Engineer: The target is a bacterial flagellar FlbD family protein: MIELSRLNGKVFFLNHNLIEIFEATPDTVIKLTDGTKYVVRESTAEMLEKIVAFNRQIFAEKTRVE

The starting antibody Fv is: VH: QVQLVQSGAEVKKPGSSVKVSCKASGGSISSSTVSWVRQAPGQGLEWMGWIFQMLGMTNYAQKFQGRVIITADESSNTAYMELNSLKSEDTAVYYCAKSLQNTPGTIRINGYRRAGIWGQGTMVTVSS VL: DIVLTQTPLSLPVSLGDQASISCRSSQSLLDSDGNNRLHWYLQKPGQSPKLLIYKASNRFSGVPDRFSGSGSGTDFTLKISRVEAEDLGVYFCSQLTPLGRITFGAGTKLELK

The two are predicted to dock like this:
């Protein structure tokens, strides 16, 4: 789950594993695999950072190397 | 133009492991999904899994869950597929395939996979 | 899971013939944007597979216009208007499941009579 903001500032959580595509046009539009679309305040770069940050936390817990 | 070059053929004993490499040139290994697909002699194509290294995401076919590990190393621009506990039925040509490159403003993750770029294949023979 | 059924499994032809290959999906491949998530690959003898048609009907770069894809939803067709020797090999359809898994049809071998 990642936290995102709609254009009006309302916060919501999205299961990023269900994202099909996200694209700036010029606002970031997120399409899920079921066809649902969101328009968010986050840039495509911020989307990448949030997804990577979440996945690195899970990966570090499973595959910790000393 | 992106190219994928795989490691050479391997002969393995049952119970051992194999790790096949897939080096990209002319583009980044991490910027889109890289899939691994195998083909047993005289058989069709069988998808094993994919990695999207930029996002830290992997997906494994159920048949291979627990035996396959797909990784990528950005510094060497190389993806890897490791298959453990080899059996004779794992004898196949193993291909890596890369989906078309994403652009900075458009990132595709799920729901759309087409492999426009394929490695040359790596023969893995599992025999006593 | 989504199953792709290709027919025929073997298609003997003479050079210059028209060839038609079917791929039927157990579930609709039509997405909310009106695109079909169905691709065609050709594997020539001794080579890796190569992308031929994407999104059911779009020719990939460098693919001759004698190849055409059609269909929507569950029924898809690949046609070759005039078979040339370089077209011989095995044709696979492929799709992406909603869970991000890729599946292939069993293949159709296009071969000389």

Where do they meet?

Analyst: CDR-H3 pairs with the target strand running from E20 to A24, CDR-H2 lies against the helix carrying L48, I51 and N55, and CDR-L1 aspartates face the target's K31 and K37. Binder residues are marked HC or LC, for heavy or light chain, and unmarked ones are the target's. Numbering is sequential along each chain. All structures and binding outcomes here are model predictions, not measurements.

Engineer: Each variant is compared with the reference, the best design so far. What does HC I109→L do in CDR-H3?

Analyst: It is a poorer predicted binder. Leucine still touches I19 and F22 and keeps the backbone hydrogen bond with E20, so the contacts don't explain it. Isoleucine's preference for strands may matter.

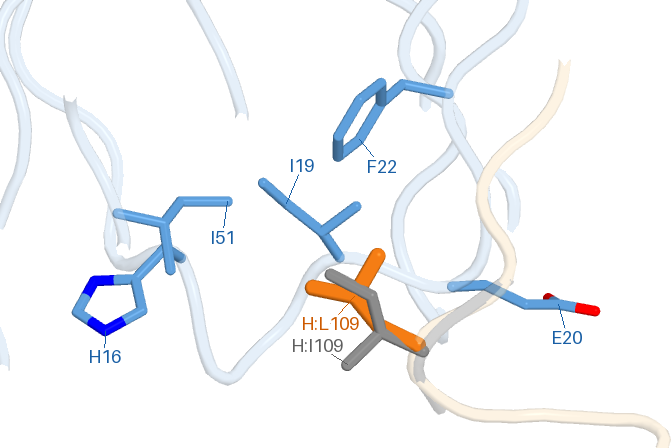
HC I109→L near target I19, E20 and F22, with the old side chain gray, the new one orange and target residues blue. The close-ups each come from a single predicted structure, whose polar contacts are dashed; the text goes by what most predictions agree on, which may be fewer bonds.

Engineer: And HC I109→R + HC G111→A + LC S32→E + LC D33→E?

Analyst: That is far less likely to bind, by the model, which cannot place it reliably. Putting a charge against hydrophobic I19 and F22 is a plausible cause, though the other substitutions may contribute.

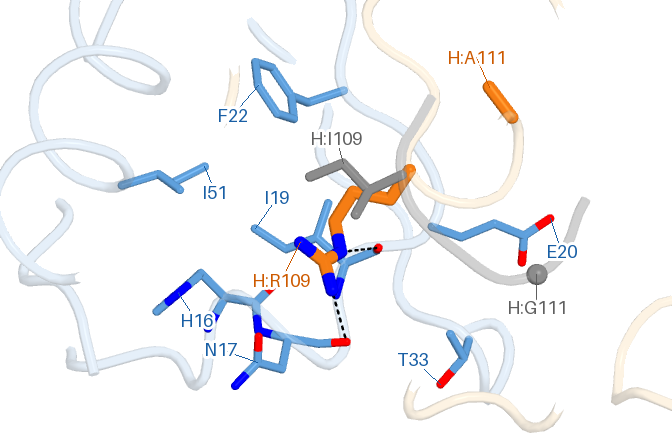
HC I109→R + HC G111→A near target I19, E20 and F22.

Engineer: What about HC G56→V in CDR-H2?

Analyst: It is expected to help, and becomes the reference. Glycine only grazes N55, whereas valine rests against it and makes a backbone hydrogen bond. The fuller helix contact presumably outweighs HC I107 losing touch with L48.

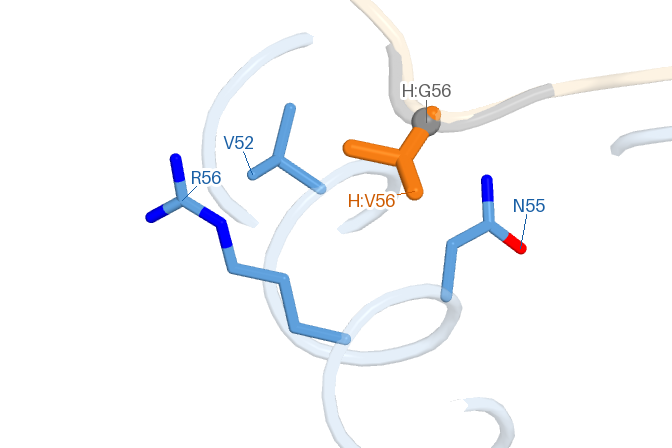
HC G56→V near target V52, N55 and R56.

Engineer: How does HC L100→K + HC N110→R fare?

Analyst: The pair is predicted to be advantageous and is carried forward. HC R110 gives up asparagine's bonds to I19, keeps those to the N17 and E20 backbones, and lies along N17 and T33. HC 100 has no lasting target contact either way, so arginine's reach is the more visible explanation, though untested alone.

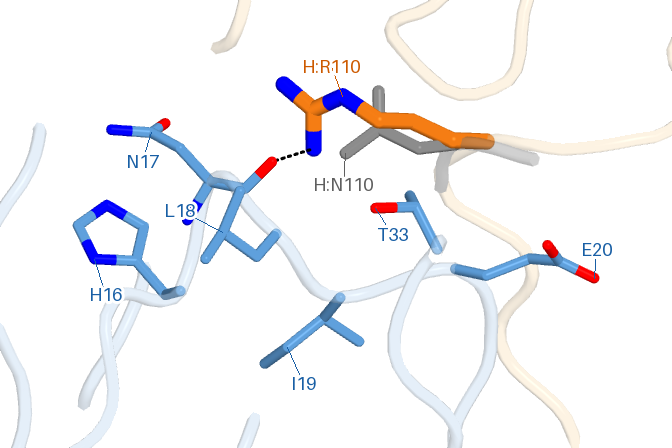
HC N110→R near target N17, I19, E20 and T33.

Engineer: Now HC P104→N + HC I107→R + HC R108→G + LC S32→L?

Analyst: The model expects this to hurt badly. The binder shifts: HC 107 pairs with A24 instead of F22, HC 104 loses its backbone bond to T44, and HC 108 its salt bridge with E20. LC L32 reaches D34 and G35, but that apparently cannot offset a strand out of register.

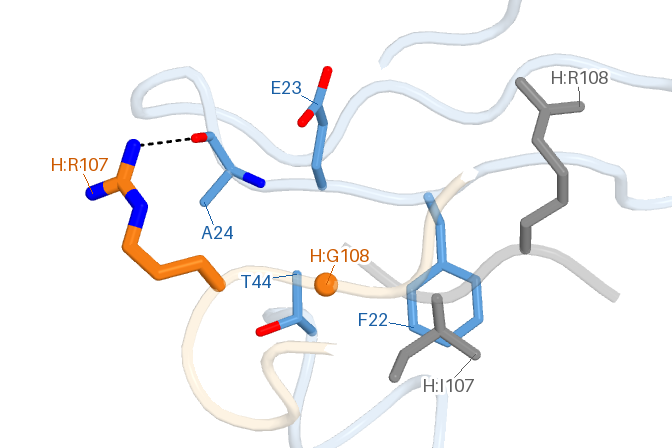
HC I107→R + HC R108→G near target F22, E23 and A24, with the old binder laid onto the new pose.

Engineer: What happens with HC I107→Y + HC R108→Y?

Analyst: It is a much poorer predicted binder. HC Y107 keeps F22 and adds T44 and L48, but HC P104 loses its bond to T44, perhaps through crowding. HC Y108 still covers I21 yet cannot form the E20 salt bridge.

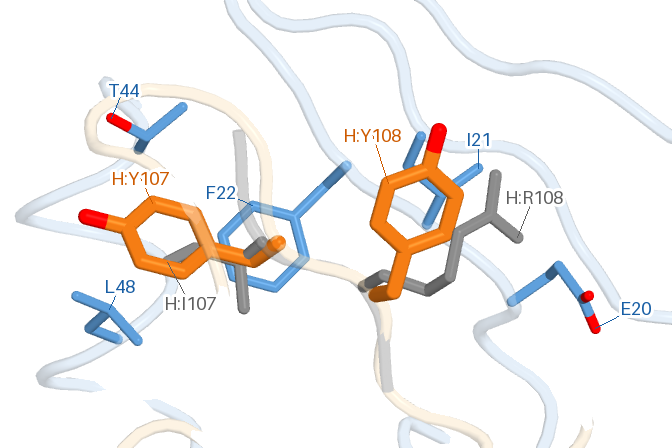
HC I107→Y + HC R108→Y near target E20, I21, F22, T44 and L48.

Engineer: On the light chain, LC D33→L + LC R37→G?

Analyst: These are predicted to be very damaging. The salt bridges from LC D33 to K31 and LC R37 to E20 disappear, while leucine merely rests against G35. This charged patch seems to need complementary charges.

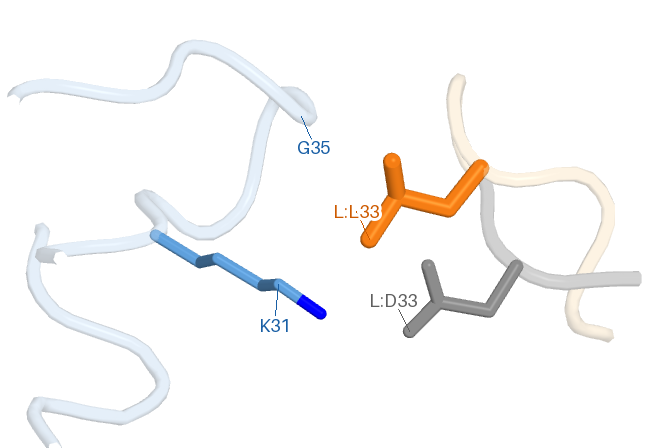
LC D33→L near target K31 and G35.

Engineer: What of HC T106→S + HC R110→P + LC L99→H + LC R101→G?

Analyst: The variant is less likely to bind, by the model. Serine keeps the hydrogen bond to E23 but leaves I21, and the LC positions had little contact to lose. Proline, which lacks a backbone NH, forfeits the contacts of HC R110 with N17, E20 and T33, making it the main suspect.

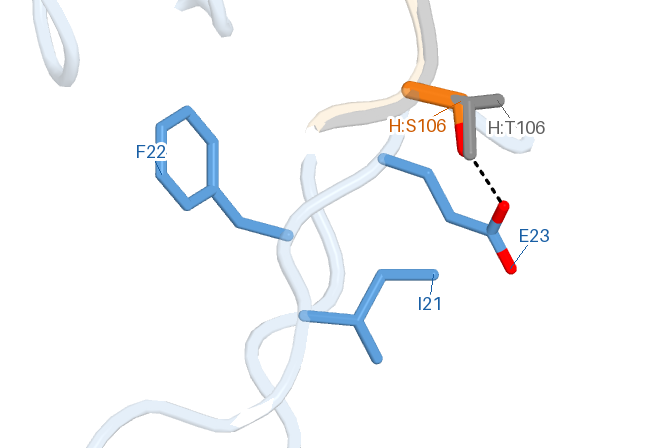
HC T106→S near target I21, F22 and E23.

Engineer: And HC M54→L + HC G105→D + HC T106→S + HC R110→P?

Analyst: This is predicted to be tolerated, with no clear gain, so the reference stays. HC 54 still meets L48, HC 105 bonds to A24, and HC 106 to E23. Proline again loses its hold on the target, so something else may compensate.

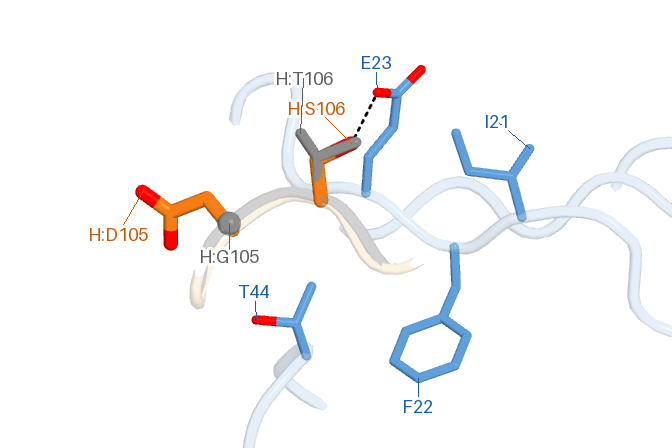
HC G105→D + HC T106→S near target I21, E23 and T44.

Engineer: How about HC G105→N + HC Y112→F?

Analyst: Predicted binding is about the same, and neither is kept. The bond from HC 105 to A24 uses the backbone, which asparagine supplies too, and HC 112 has no persistent target contact.

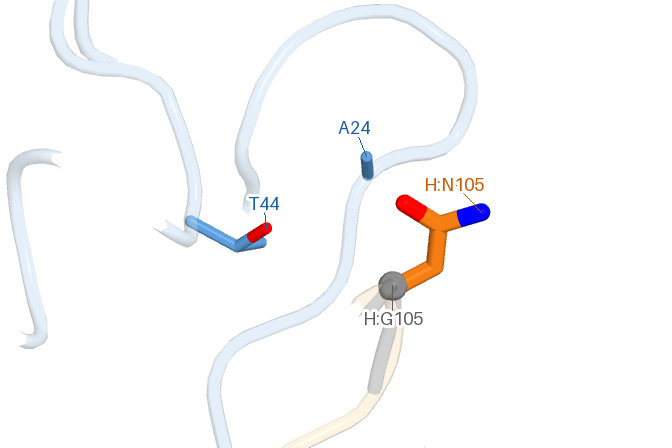
HC G105→N near target A24 and T44.

Engineer: What about just HC G105→D + HC T106→S?

Analyst: That is a better predicted binder, and the new reference. The bonds to A24 and E23 persist while serine sheds threonine's nonpolar contacts, so the interface doesn't explain the gain. Adding HC M54→L + HC R110→P evidently cancels it.

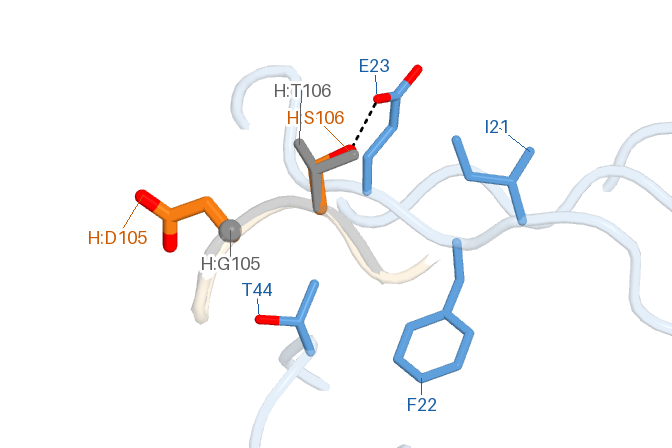
HC G105→D + HC T106→S near target I21, F22 and E23.

Engineer: Next, HC L55→F + HC S106→P?

Analyst: They are expected to hurt severely. Phenylalanine adds F22 to its L48 and I51 contacts, but proline trades the E23 hydrogen bond for a backbone bond to T44. Nearby, the links from HC P104 to T44, HC D105 to A24 and HC R108 to E20 all break, suggesting that proline, the bulkier ring or both distort the pairing.

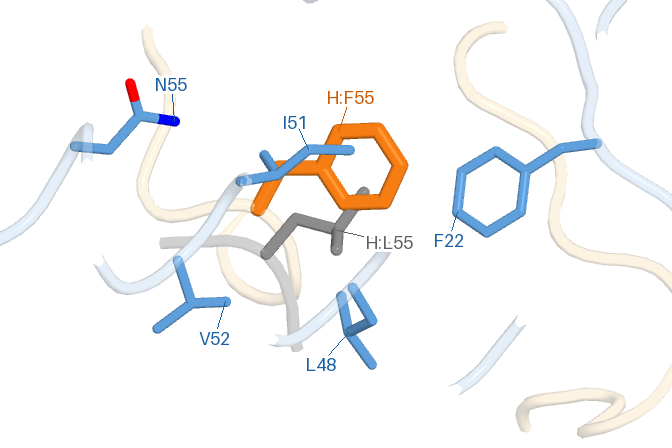
HC L55→F near target F22, L48 and I51.

Engineer: What does HC I107→L + HC I109→D do?

Analyst: Binding becomes far less likely, by the model, and no dependable arrangement emerges. Both isoleucines face the hydrophobic patch of I19 and F22. As with arginine, a charge at HC 109 probably suits it poorly, though leucine may share the blame.

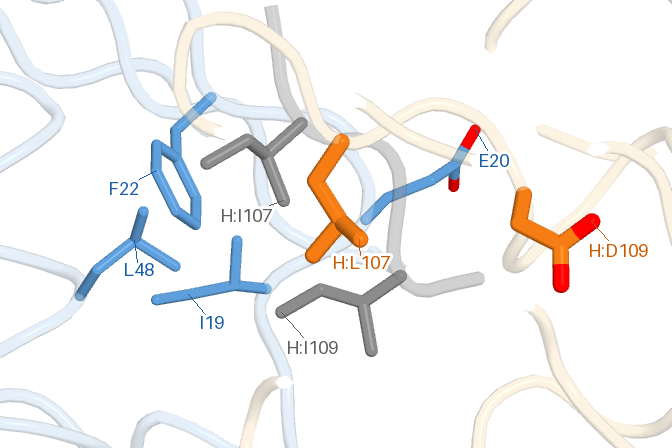
HC I107→L + HC I109→D near target I19, E20 and F22.

Engineer: And HC I107→T + HC R108→S?

Analyst: The prediction is for a much poorer binder. Threonine keeps F22 and serine keeps I21, but HC 108 loses the E20 salt bridge and HC R110 lets go of N17, E20 and T33. LC R37 gains a bridge to E20, seemingly an inadequate replacement.

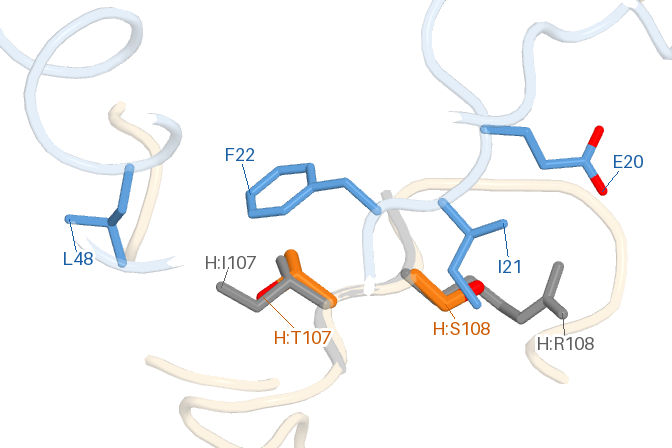
HC I107→T + HC R108→S near target E20, I21 and F22.

Engineer: What about HC M54→L alone?

Analyst: It is predicted to be neutral and is not kept. Either hydrophobic side chain covers L48. This points to HC R110→P as what cancelled the earlier gain.

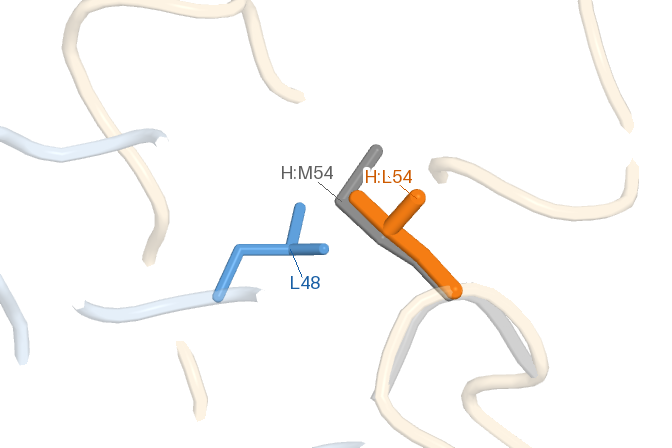
HC M54→L near target L48.

Engineer: How does HC D105→H + HC I107→N + HC I109→M + LC D33→K fare?

Analyst: It is predicted to be highly damaging. The strand slips, with HC 107 pairing to A24 and HC 109 to F22, while HC 105 detaches and CDR-H2 leaves L48. LC K33 also swaps the K31 salt bridge for likely repulsion from K37. No single cause can be separated out.

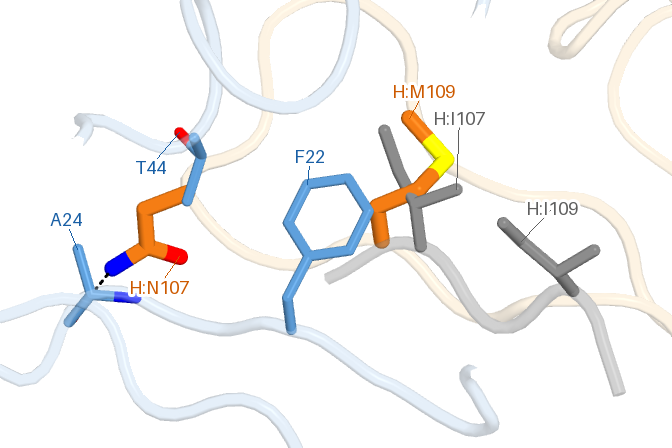
HC I107→N + HC I109→M near target F22, A24 and T44, with the old binder laid onto the new pose.

Engineer: And HC M54→L + HC R114→A + HC G116→I + LC R101→L?

Analyst: This is more likely to bind, by the model, and becomes the reference. HC L54 still touches L48 and was neutral alone. The other positions make no sustained target contact, so any effect from them is presumably indirect, perhaps through loop shape or reduced positive charge.

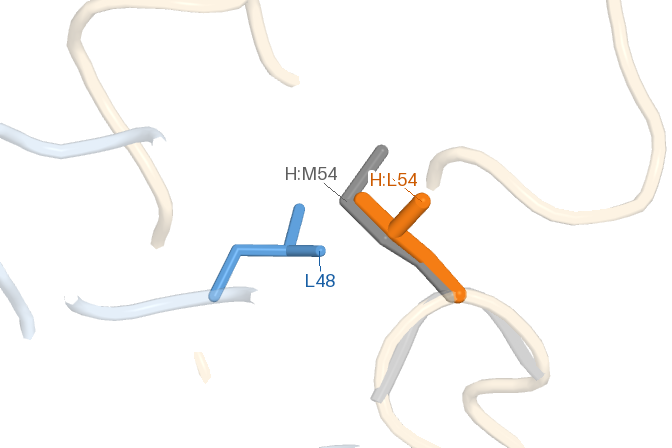
HC M54→L near target L48.

Engineer: Which design is best overall?

Analyst: That one, a far better predicted binder than the start, with a confidently modelled interface. It carries HC M54→L + HC G56→V + HC L100→K + HC G105→D + HC T106→S + HC N110→R + HC R114→A + HC G116→I + LC R101→L.

Its sequence is: VH: QVQLVQSGAEVKKPGSSVKVSCKASGGSISSSTVSWVRQAPGQGLEWMGWIFQLLVMTNYAQKFQGRVIITADESSNTAYMELNSLKSEDTAVYYCAKSKQNTPDSIRIRGYRAAIIWGQGTMVTVSS VL: DIVLTQTPLSLPVSLGDQASISCRSSQSLLDSDGNNRLHWYLQKPGQSPKLLIYKASNRFSGVPDRFSGSGSGTDFTLKISRVEAEDLGVYFCSQLTPLGLITFGAGTKLELK

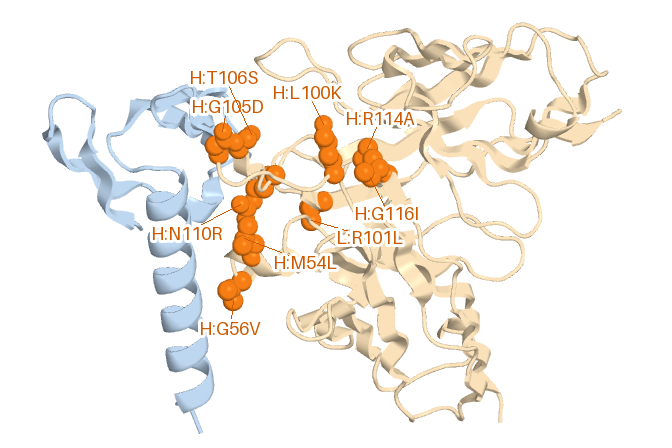
The whole final complex, with the target pale blue, the binder pale orange and side chains that differ from the start as orange spheres.

Engineer: So what does this target want from a binder?

Analyst: The predictions favor a CDR-H3 strand held in register with E20, F22 and A24, with HC P104 bonded to T44. They favor isoleucines at HC 107 and 109 against F22 and I19, arginine at HC 108 for E20, and arginine at HC 110 along N17 and T33. Aspartate at HC 105 works together with a small hydroxyl side chain at HC 106 facing E23. The helix suits medium-sized hydrophobic residues at HC 54 to 56, and K31 suits an acidic LC D33.

The predictions disfavor variants that put charge at HC 109, proline at HC 106 or 110, or strip the salt bridges to E20 and K31. Added aromatic contact brings no predicted benefit where the strand's bonds are lost. Most of these warnings rest on combined substitutions, so they are firmer as patterns than for any single residue.